The target is a DUF6933 domain-containing protein from Flavobacteriaceae.

Target sequence: MAIIYCTQKFETVVGKSRIVKSDKCSPLGNWNANVFTVSRKNCVILMNDVSYYSVLLIDFKKIDLMNFHEVFAERFFKQLENDEISFPSKFTDKITKELQPIFLTTNNNRKVLGAIQDATLDMKRYITEDYSDNIDDIDVDELNSNINEKILSVLGKKKRGYGYPNDAIQDLLNKFCA

Starting minibinder sequence: QPMTYREFRRELKQEILRLLEDGGDEEDALRVIARLFRRFLRSRGDDEESREEYRRALNYRRRVLRQFRRLREERQ

Predicted starting complex, target first:
């Protein structure tokens, strides 16, 4: 299951009837999701808490919430392809099943909340800089790749003081598919 | 060989990461940015797609330099 902690803003979009309690953890890591607006339309960012890999859902509508598993999985796999992240194709169904969502209330972890807020601010800045806040001009693949190429000290390993989300999600998938 | 916008982003990030790990300074980062950006520009045509990629590359290099400065400050 994809364990999705909702920010307060995204919890309002999801609705309290869809919010559950769970202590489960995913071997693909858990997610934090936030919402922001562009051209009066909702955009959702989901960030993985192990890899800091992000999946962006542009123009998120009620129908997308009702079909969230399909929408999220399609966007996730498309973004992996765009970022040249690979895994053995026989694991596609196993990964898809692991992306079945449950929505939780806001995460208590201040570091994780800070990370999703920083990613949201970066995403908004990139949309202004590259697309003039025009949602119809957004190249979602390119925008999503820009966030996933960000250099992060939190992803540093013993040998390297830094990393970025693309490498970290590749490592996570290699372990999951091992 | 022409350098695509994606290749420009990848190579720039790799070089900046190397500089951060090796303790490179801002002058080193500016030199890397200038070298890669010139290589990218030489592969650009005059069509609308090339002009858009130029604008994107200008914004991207500014983001990377800003990130380099912030990460260096965090280590000091």
């Amino acid at each position: 299951m994809a364990i999705i902690y909702c920010t307060q803003k995204f919890e309002t979009v999801v609705g309290k009837s869809r919010i559950v309690k769970s202590d489960k953890c995913s071997p693909l890591g858990n997610w934090n999701a936030n919402v922001f607006t562009v051209s009066r339309k909702n955009c959702v960012i989901l960030m993985n808490d192990v890899s800091y890999y992000s999946v962006l859902l542009i123009d998120f509508k009620k129908i997308d919430l009702m079909n969230f598993h399909e929408v999220f999985a399609e966007r996730f796999f498309k973004q992996l392809e765009n970022d040249e992240i690979s895994f053995p194709s026989k694991f596609t169904d196993k990964i898809t099943k692991e992306l079945q969502p449950i929505f939780l209330t806001t995460n208590n972890n201040r570091k994780v909340l800070g990370a999703i807020q920083d990613a949201t601010l970066d995403m908004k800045r990139y949309i202004t800089e590259d697309y003039s806040d025009n949602i119809d001009d957004i190249d979602v693949d390119e925008l999503n790749s820009n966030i996933n190429e960000k250099i992060l000290s939190v992803l540093g390993k013993k040998k390297r003081g830094y990393g970025y989300p693309n490498d970290a999600i590749q490592d996570l998938l290699n372990k999951f598919c091992a | 060989q022409p350098m695509t916008y994606r290749e420009f982003r990848r190579e720039l990030k790799q070089e900046i990461l190397r500089l951060l790990e090796d303790g490179g300074d801002e002058e080193d980062a500016l030199r890397v940015i200038a070298r890669l950006f010139r290589r990218f520009l030489r592969s650009r045509g005059d069509d609308e797609e090339s002009r858009e990629e130029y604008r994107r590359a200008l914004n991207y290099r500014r983001r990377v330099l800003r990130q380099f400065r912030r990460l260096r400050e965090e280590r000091q």

All structures and outcomes here are computed predictions, untested by experiment.

## Mutant 1: arginine 70 to tyrosine

In the starting design, our first reference, the binder's Arg70 sits on helix 3 near the target's Lys150, another positive charge. The tyrosine mutant's predicted binding is judged equivalent. Tyr70 makes no steady target contact, which suggests the repulsion it removes costs little. Arg70 stays.

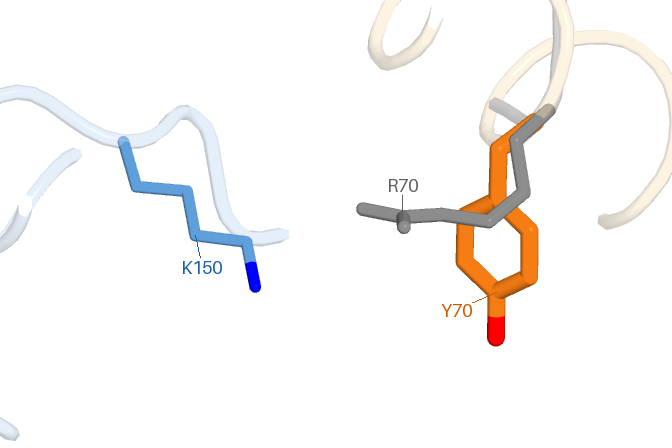
Arginine 70 (gray) to tyrosine (orange), with the target's Lys150 in blue. Dashes in these pictures mark polar contacts in a single prediction; the text counts only contacts that most of the models share.

## Mutant 2: arginine 75 to histidine

The binder's Arg75, at the end of helix 3, hydrogen-bonds to the target's Tyr162. Swapping in histidine is expected to leave an equally good binder. His75 rests against the same tyrosine, perhaps trading one modest contact for another. The reference is unchanged.

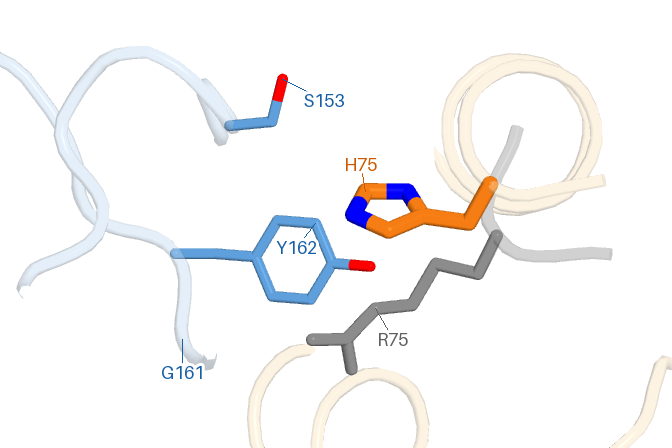
Arginine 75 to histidine, with the target's Ser153, Gly161 and Tyr162.

## Mutant 3: arginine 6 to glutamate

On helix 1, the binder's Arg6 hydrogen-bonds to the backbone of the target's Asn82. The computed verdict on glutamate is a large loss. Glu6 finds no steady partner, and distant contacts shift, with binder Arg56 leaving target Asp130 and Tyr131. A negative charge near the target's Glu84 plausibly unsettles the pose. Arg6 stays.

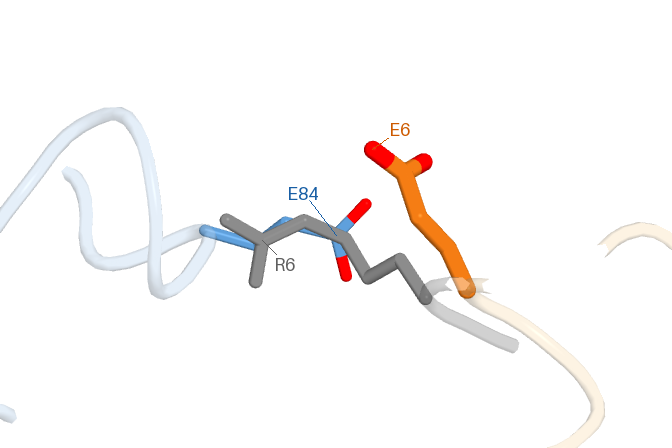
Arginine 6 to glutamate near the target's Glu84, with the old binder overlaid on the new pose.

## Mutant 4: arginine 63 to glutamate

From helix 3, the binder's Arg63 lies against the target's Tyr126 and forms salt bridges with its Glu129 and Asp130. With glutamate, the modelled hold is weaker. Glu63 still contacts Tyr126 and pairs with target Arg125, but this apparently cannot make up for losing the bridges to the acidic pair. Arg63 stays.

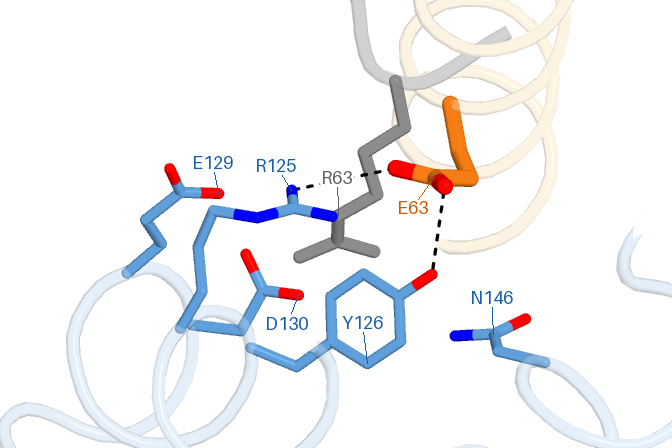
Arginine 63 to glutamate, with the target's Arg125, Tyr126, Glu129 and Asp130.

## Mutant 5: positions 5, 9, 21 and 75

This mutant changes tyrosine 5 to leucine, arginine 9 to lysine and glutamate 21 to aspartate on helix 1, plus arginine 75 to histidine. The old residues touch the target's Glu142, Glu149, Arg160 and Tyr162, respectively. The mutant is predicted to grip worse and is set aside.

Leu5 loses contact, Lys9 trades its salt bridge for a hydrogen bond to target Asn146, and Asp21 and His75 only graze the target. Shorter side chains giving up salt bridges at 9 and 21 may explain the loss, though neither substitution is tested alone.

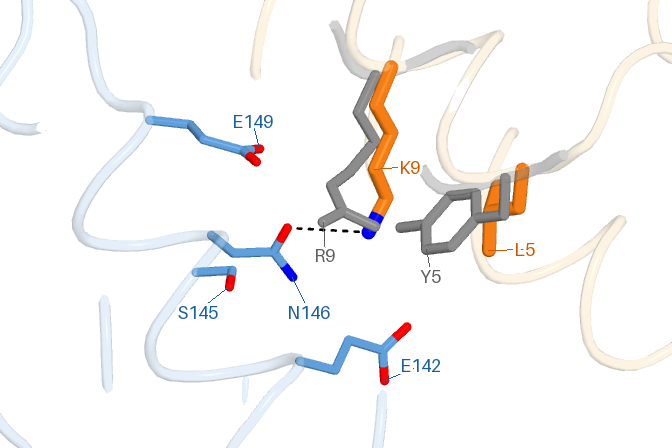
Arginine 9 to lysine and tyrosine 5 to leucine, with the target's Glu142, Ser145, Asn146 and Glu149.

## Mutant 6: arginine 63 to glycine

This substitution removes the binder side chain that touches the target's Tyr126, Glu129 and Asp130. The prediction flags a large affinity loss. Gly63 makes no lasting contact, and the binder's Arg56 and Asn59 also lose contacts. Glycine's flexibility may destabilize the helix as well. The reference stands.

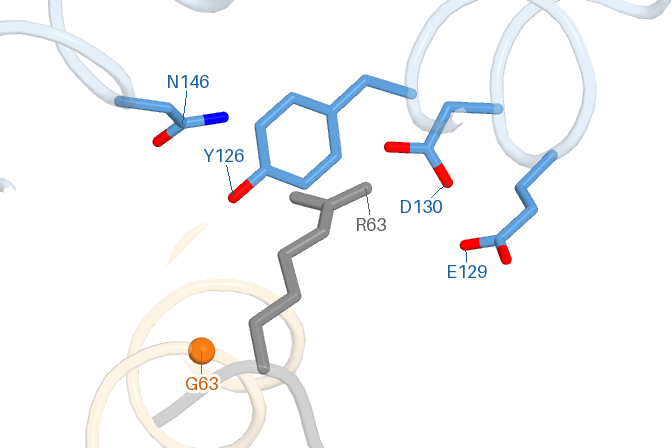
Arginine 63 to glycine, with the target's Tyr126, Glu129, Asp130 and Asn146.

## Mutant 7: lysine 13 to arginine

The binder's Lys13, on helix 1, lies against the target's Glu149 and Ile151 and hydrogen-bonds to the Glu149 backbone. With arginine, predicted binding is judged better. Arg13 forms a salt bridge with Glu149 and meets target Tyr164 through packing and a backbone hydrogen bond. Its broad guanidinium group probably helps it engage both at once. This mutant becomes the reference.

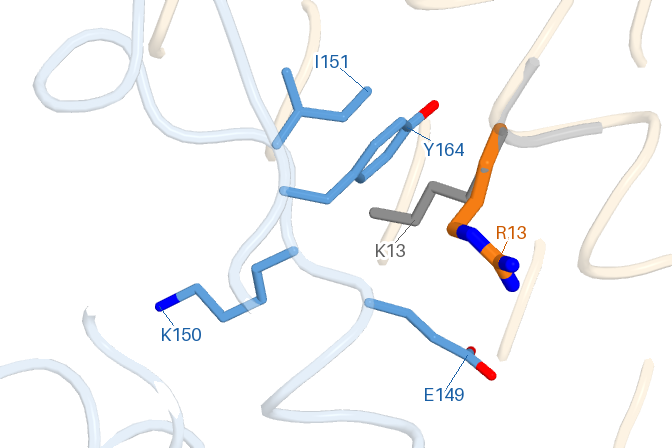
Lysine 13 to arginine, with the target's Glu149, Ile151 and Tyr164.

## Mutant 8: valine 64 to glutamine

The binder's Val64, on helix 3, has no steady target contact. Swapping in glutamine is expected to make a stronger binder. Gln64 hydrogen-bonds to the backbone of target Glu149, while binder Tyr5 gains a hydrogen bond to target Glu142 and binder Arg6 a salt bridge to target Glu84. Glutamine likely helps by offering the reach and hydrogen-bond donor that valine lacks. Gln64 joins Arg13 in the reference.

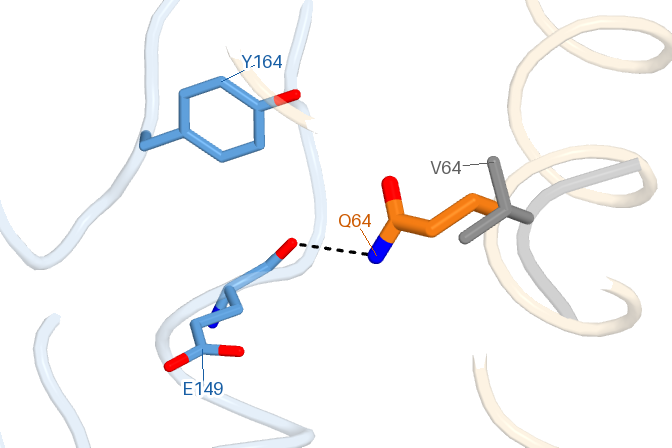
Valine 64 to glutamine, with the target's Glu149 and Tyr164.

## Mutant 9: positions 59, 60, 66 and 67

Helix 3 takes asparagine 59 to lysine, tyrosine 60 to glutamine, arginine 66 to glutamine and glutamine 67 to glutamate. In that order, the old residues touch the target's Asp130; Asn146 and Glu149; Arg125 and Glu129; and Lys150 and Ile151. The computed verdict is a large loss, so none is kept.

Lys59 and Glu67 form salt bridges with target Asp130 and Lys150, and Gln60 hydrogen-bonds to target Asn146. However, Gln66 has no steady partner, and binder positions 16, 17 and 67 all lose contact with target Ile151. The new charge pairs apparently cannot repay these losses, though no single substitution can be blamed.

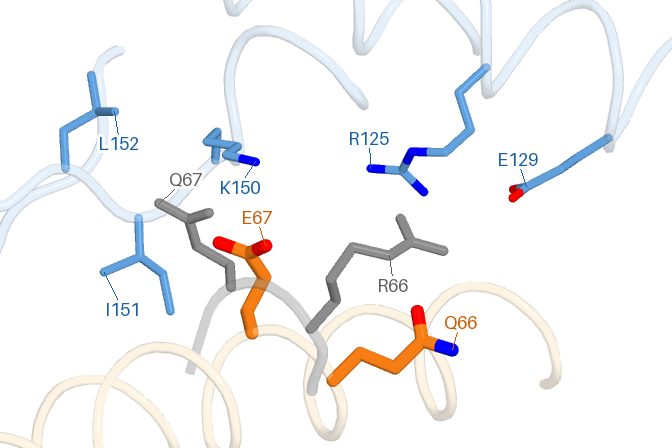
Glutamine 67 to glutamate and arginine 66 to glutamine, with the target's Arg125, Glu129, Lys150 and Ile151.

## Mutant 10: positions 17, 56, 60 and 63

Leucine 17 to isoleucine on helix 1 accompanies arginine 56 to lysine, tyrosine 60 to alanine and arginine 63 to histidine on helix 3. In order, the old residues touch the target's Ile151 and Tyr162; Asp130 and Glu142; Asn146 and Glu149; and Tyr126, Glu129, Asp130 and Asn146. The modelled hold is stronger, and all four enter the reference.

Ile17 lies along target residues 162 to 164, Lys56 pairs with target Asp139, and Ala60 just brushes target Asn146. His63 fits against the target's Tyr126 and Asn146 and hydrogen-bonds to its Asp130, a partner that glutamate and glycine both lose. Smaller side chains may let helix 3 settle better, but the credit belongs to the set.

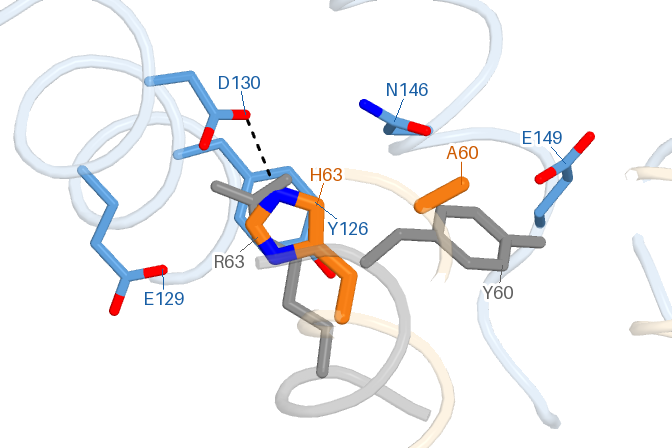
Arginine 63 to histidine and tyrosine 60 to alanine, with the target's Tyr126, Asp130, Asn146 and Glu149.

## Mutant 11: arginine 62 to lysine

The binder's Arg62, on helix 3, now forms salt bridges with the target's Glu129 and Asp130. With lysine, the predicted grip is about the same. Lys62 keeps both bridges, suggesting that charge matters more than shape here. Arg62 stays.

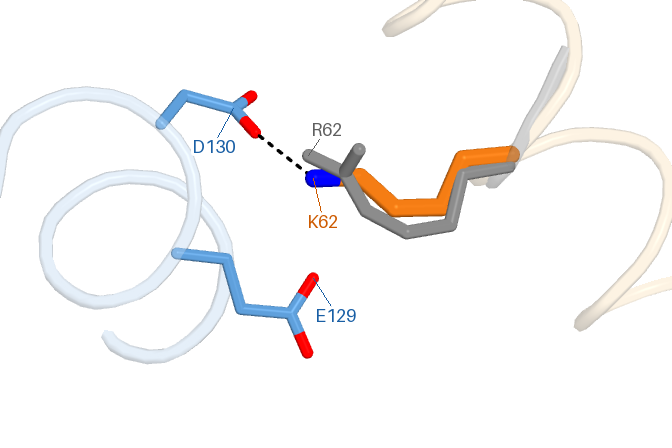
Arginine 62 to lysine, with the target's Glu129 and Asp130.

## Mutant 12: tyrosine 5 to glutamate

In the current reference, the binder's Tyr5 has no steady target contact. Glutamate is flagged as making little difference to predicted affinity. Glu5 also lacks a partner, and new contacts elsewhere, including binder Arg6 with target Asp83, bring no evident benefit. The position seems peripheral, and Tyr5 stays.

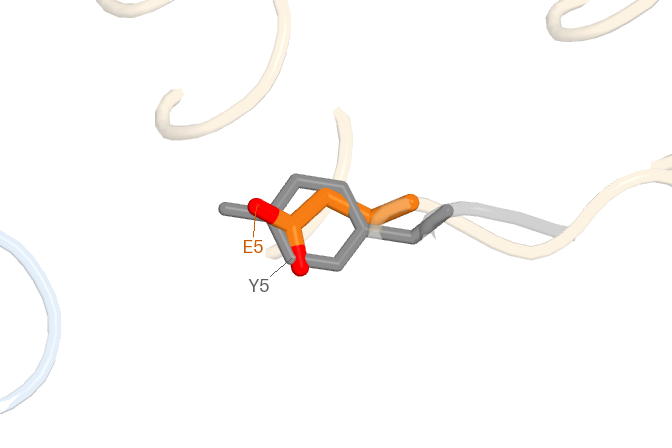
Tyrosine 5 to glutamate, with no target residue close enough to draw.

## Mutant 13: positions 9, 21, 62 and 64

The substitutions are arginine 9 to tyrosine, glutamate 21 to aspartate, arginine 62 to asparagine and glutamine 64 to tyrosine. In order, the old residues touch the target's Asn146 and Glu149; Lys158, Gly161 and Tyr162; Glu129 and Asp130; and Glu149 and Tyr164. The computed verdict is a large loss.

The mutant cannot be placed reliably on the target, so its contacts are unknown. Disturbing salt bridges on both helices at once is a plausible cause. The reference stands.

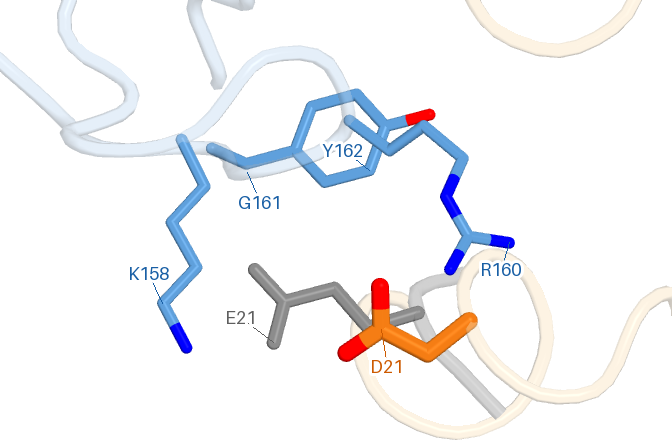
Glutamate 21 to aspartate, with the target's Lys158, Arg160, Gly161 and Tyr162.

## Mutant 14: arginine 70 to tryptophan

The binder's Arg70 still sits near the target's Lys150. With tryptophan, the modelled hold is essentially unchanged. Trp70 leans on target Arg125, and binder Arg75 gains hydrogen bonds to target Arg160 and Tyr162. Together with the tyrosine result, this suggests that position 70 contributes little. Arg70 stays.

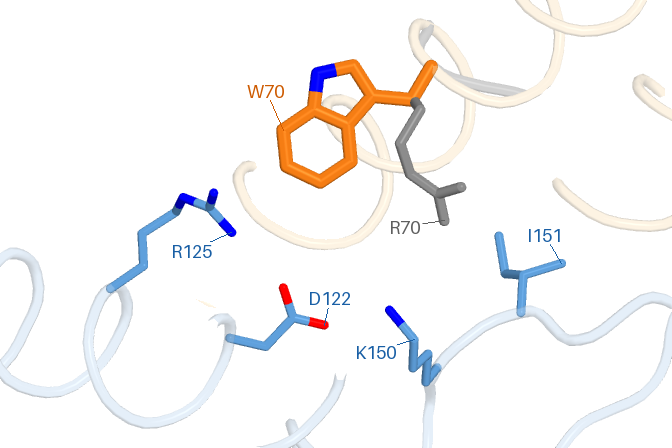
Arginine 70 to tryptophan, with the target's Asp122, Arg125, Lys150 and Ile151.

## Mutant 15: isoleucine 17 to phenylalanine

The binder's Ile17 rests on the target loop at Tyr162, Gly163 and Tyr164. With phenylalanine, the binder is predicted to grip far worse. Phe17 touches the target's Ile151, Arg160, Tyr162 and Tyr164, but binder Leu20 loses Ile151, and binder Glu21 switches from target Lys158 to Arg160. The ring, bulkier than leucine or isoleucine, probably crowds its neighbors out of place. Ile17 stays.

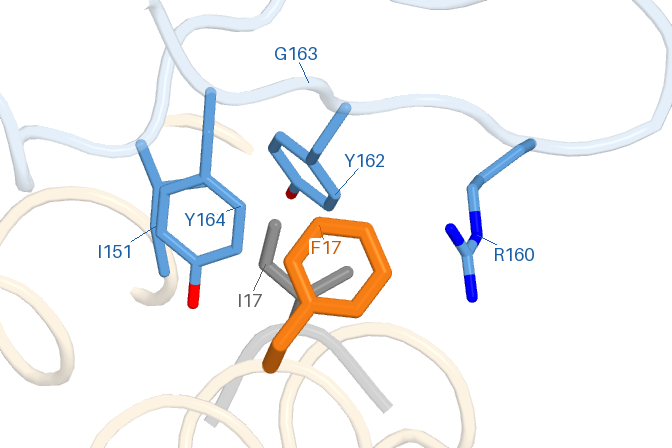
Isoleucine 17 to phenylalanine, with the target's Ile151, Arg160, Tyr162 and Tyr164.

## Mutant 16: asparagine 59 to tyrosine

The binder's Asn59 touches the target's Asp130 and hydrogen-bonds to its Glu142. The prediction flags a large affinity loss for tyrosine. Tyr59 lies against target Asp130 and Asn146 but drops the Glu142 bond. Binder Arg62 loses target Glu129, and binder His63 loses target Tyr126 and Asp130, so the ring likely disrupts a close-fitting polar network. Asn59 stays.

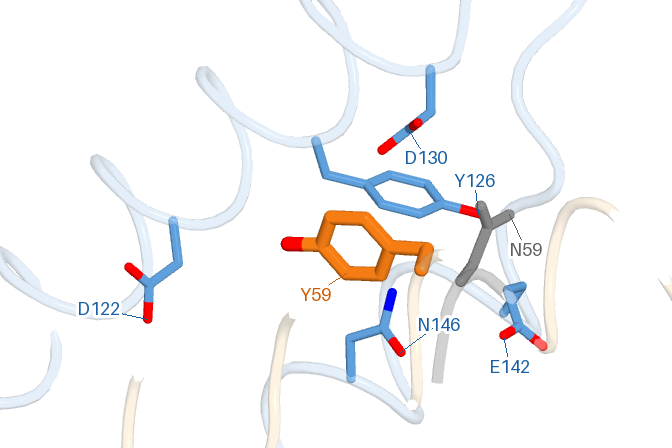
Asparagine 59 to tyrosine, with the target's Tyr126, Asp130, Glu142 and Asn146.

## What the predictions favor

The best design is mutant 10, predicted to bind far better than the start through a confidently modelled interface. It carries the new residues Arg13, Ile17, Lys56, Ala60, His63 and Gln64.

Final sequence: QPMTYREFRRELRQEIIRLLEDGGDEEDALRVIARLFRRFLRSRGDDEESREEYRKALNARRHQLRQFRRLREERQ

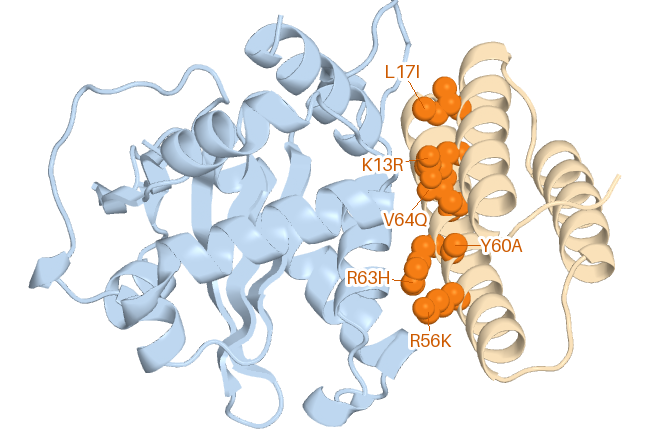
The final complex, with the target pale blue, the binder pale orange and the substituted side chains as orange spheres.

On binder helix 1, the predictions favor arginines at 6 and 10 facing target Glu84, and at 9 and 13 facing target Glu149. Medium-sized aliphatic side chains at 17 and 20 cover the target loops around Ile151 and Tyr162, while glutamate at 21 reaches target Lys158.

On helix 3, they favor positive side chains at 55, 56, 62 and 66 opposite the target's acidic Glu129, Asp130, Asp139 and Glu142. Compact polar residues suit 59 and 63, and glutamines at 64 and 67 bond to the target backbone at Glu149 and Ile151. Only Arg13 and Gln64 show gains as single substitutions, while positions 5, 70 and 75 appear tolerant.

The changes to avoid in the binder are negative charge at 6 or 63, glycine at 63, and bulky aromatic rings at 17 or 59, where new contacts appear to come at their neighbors' expense.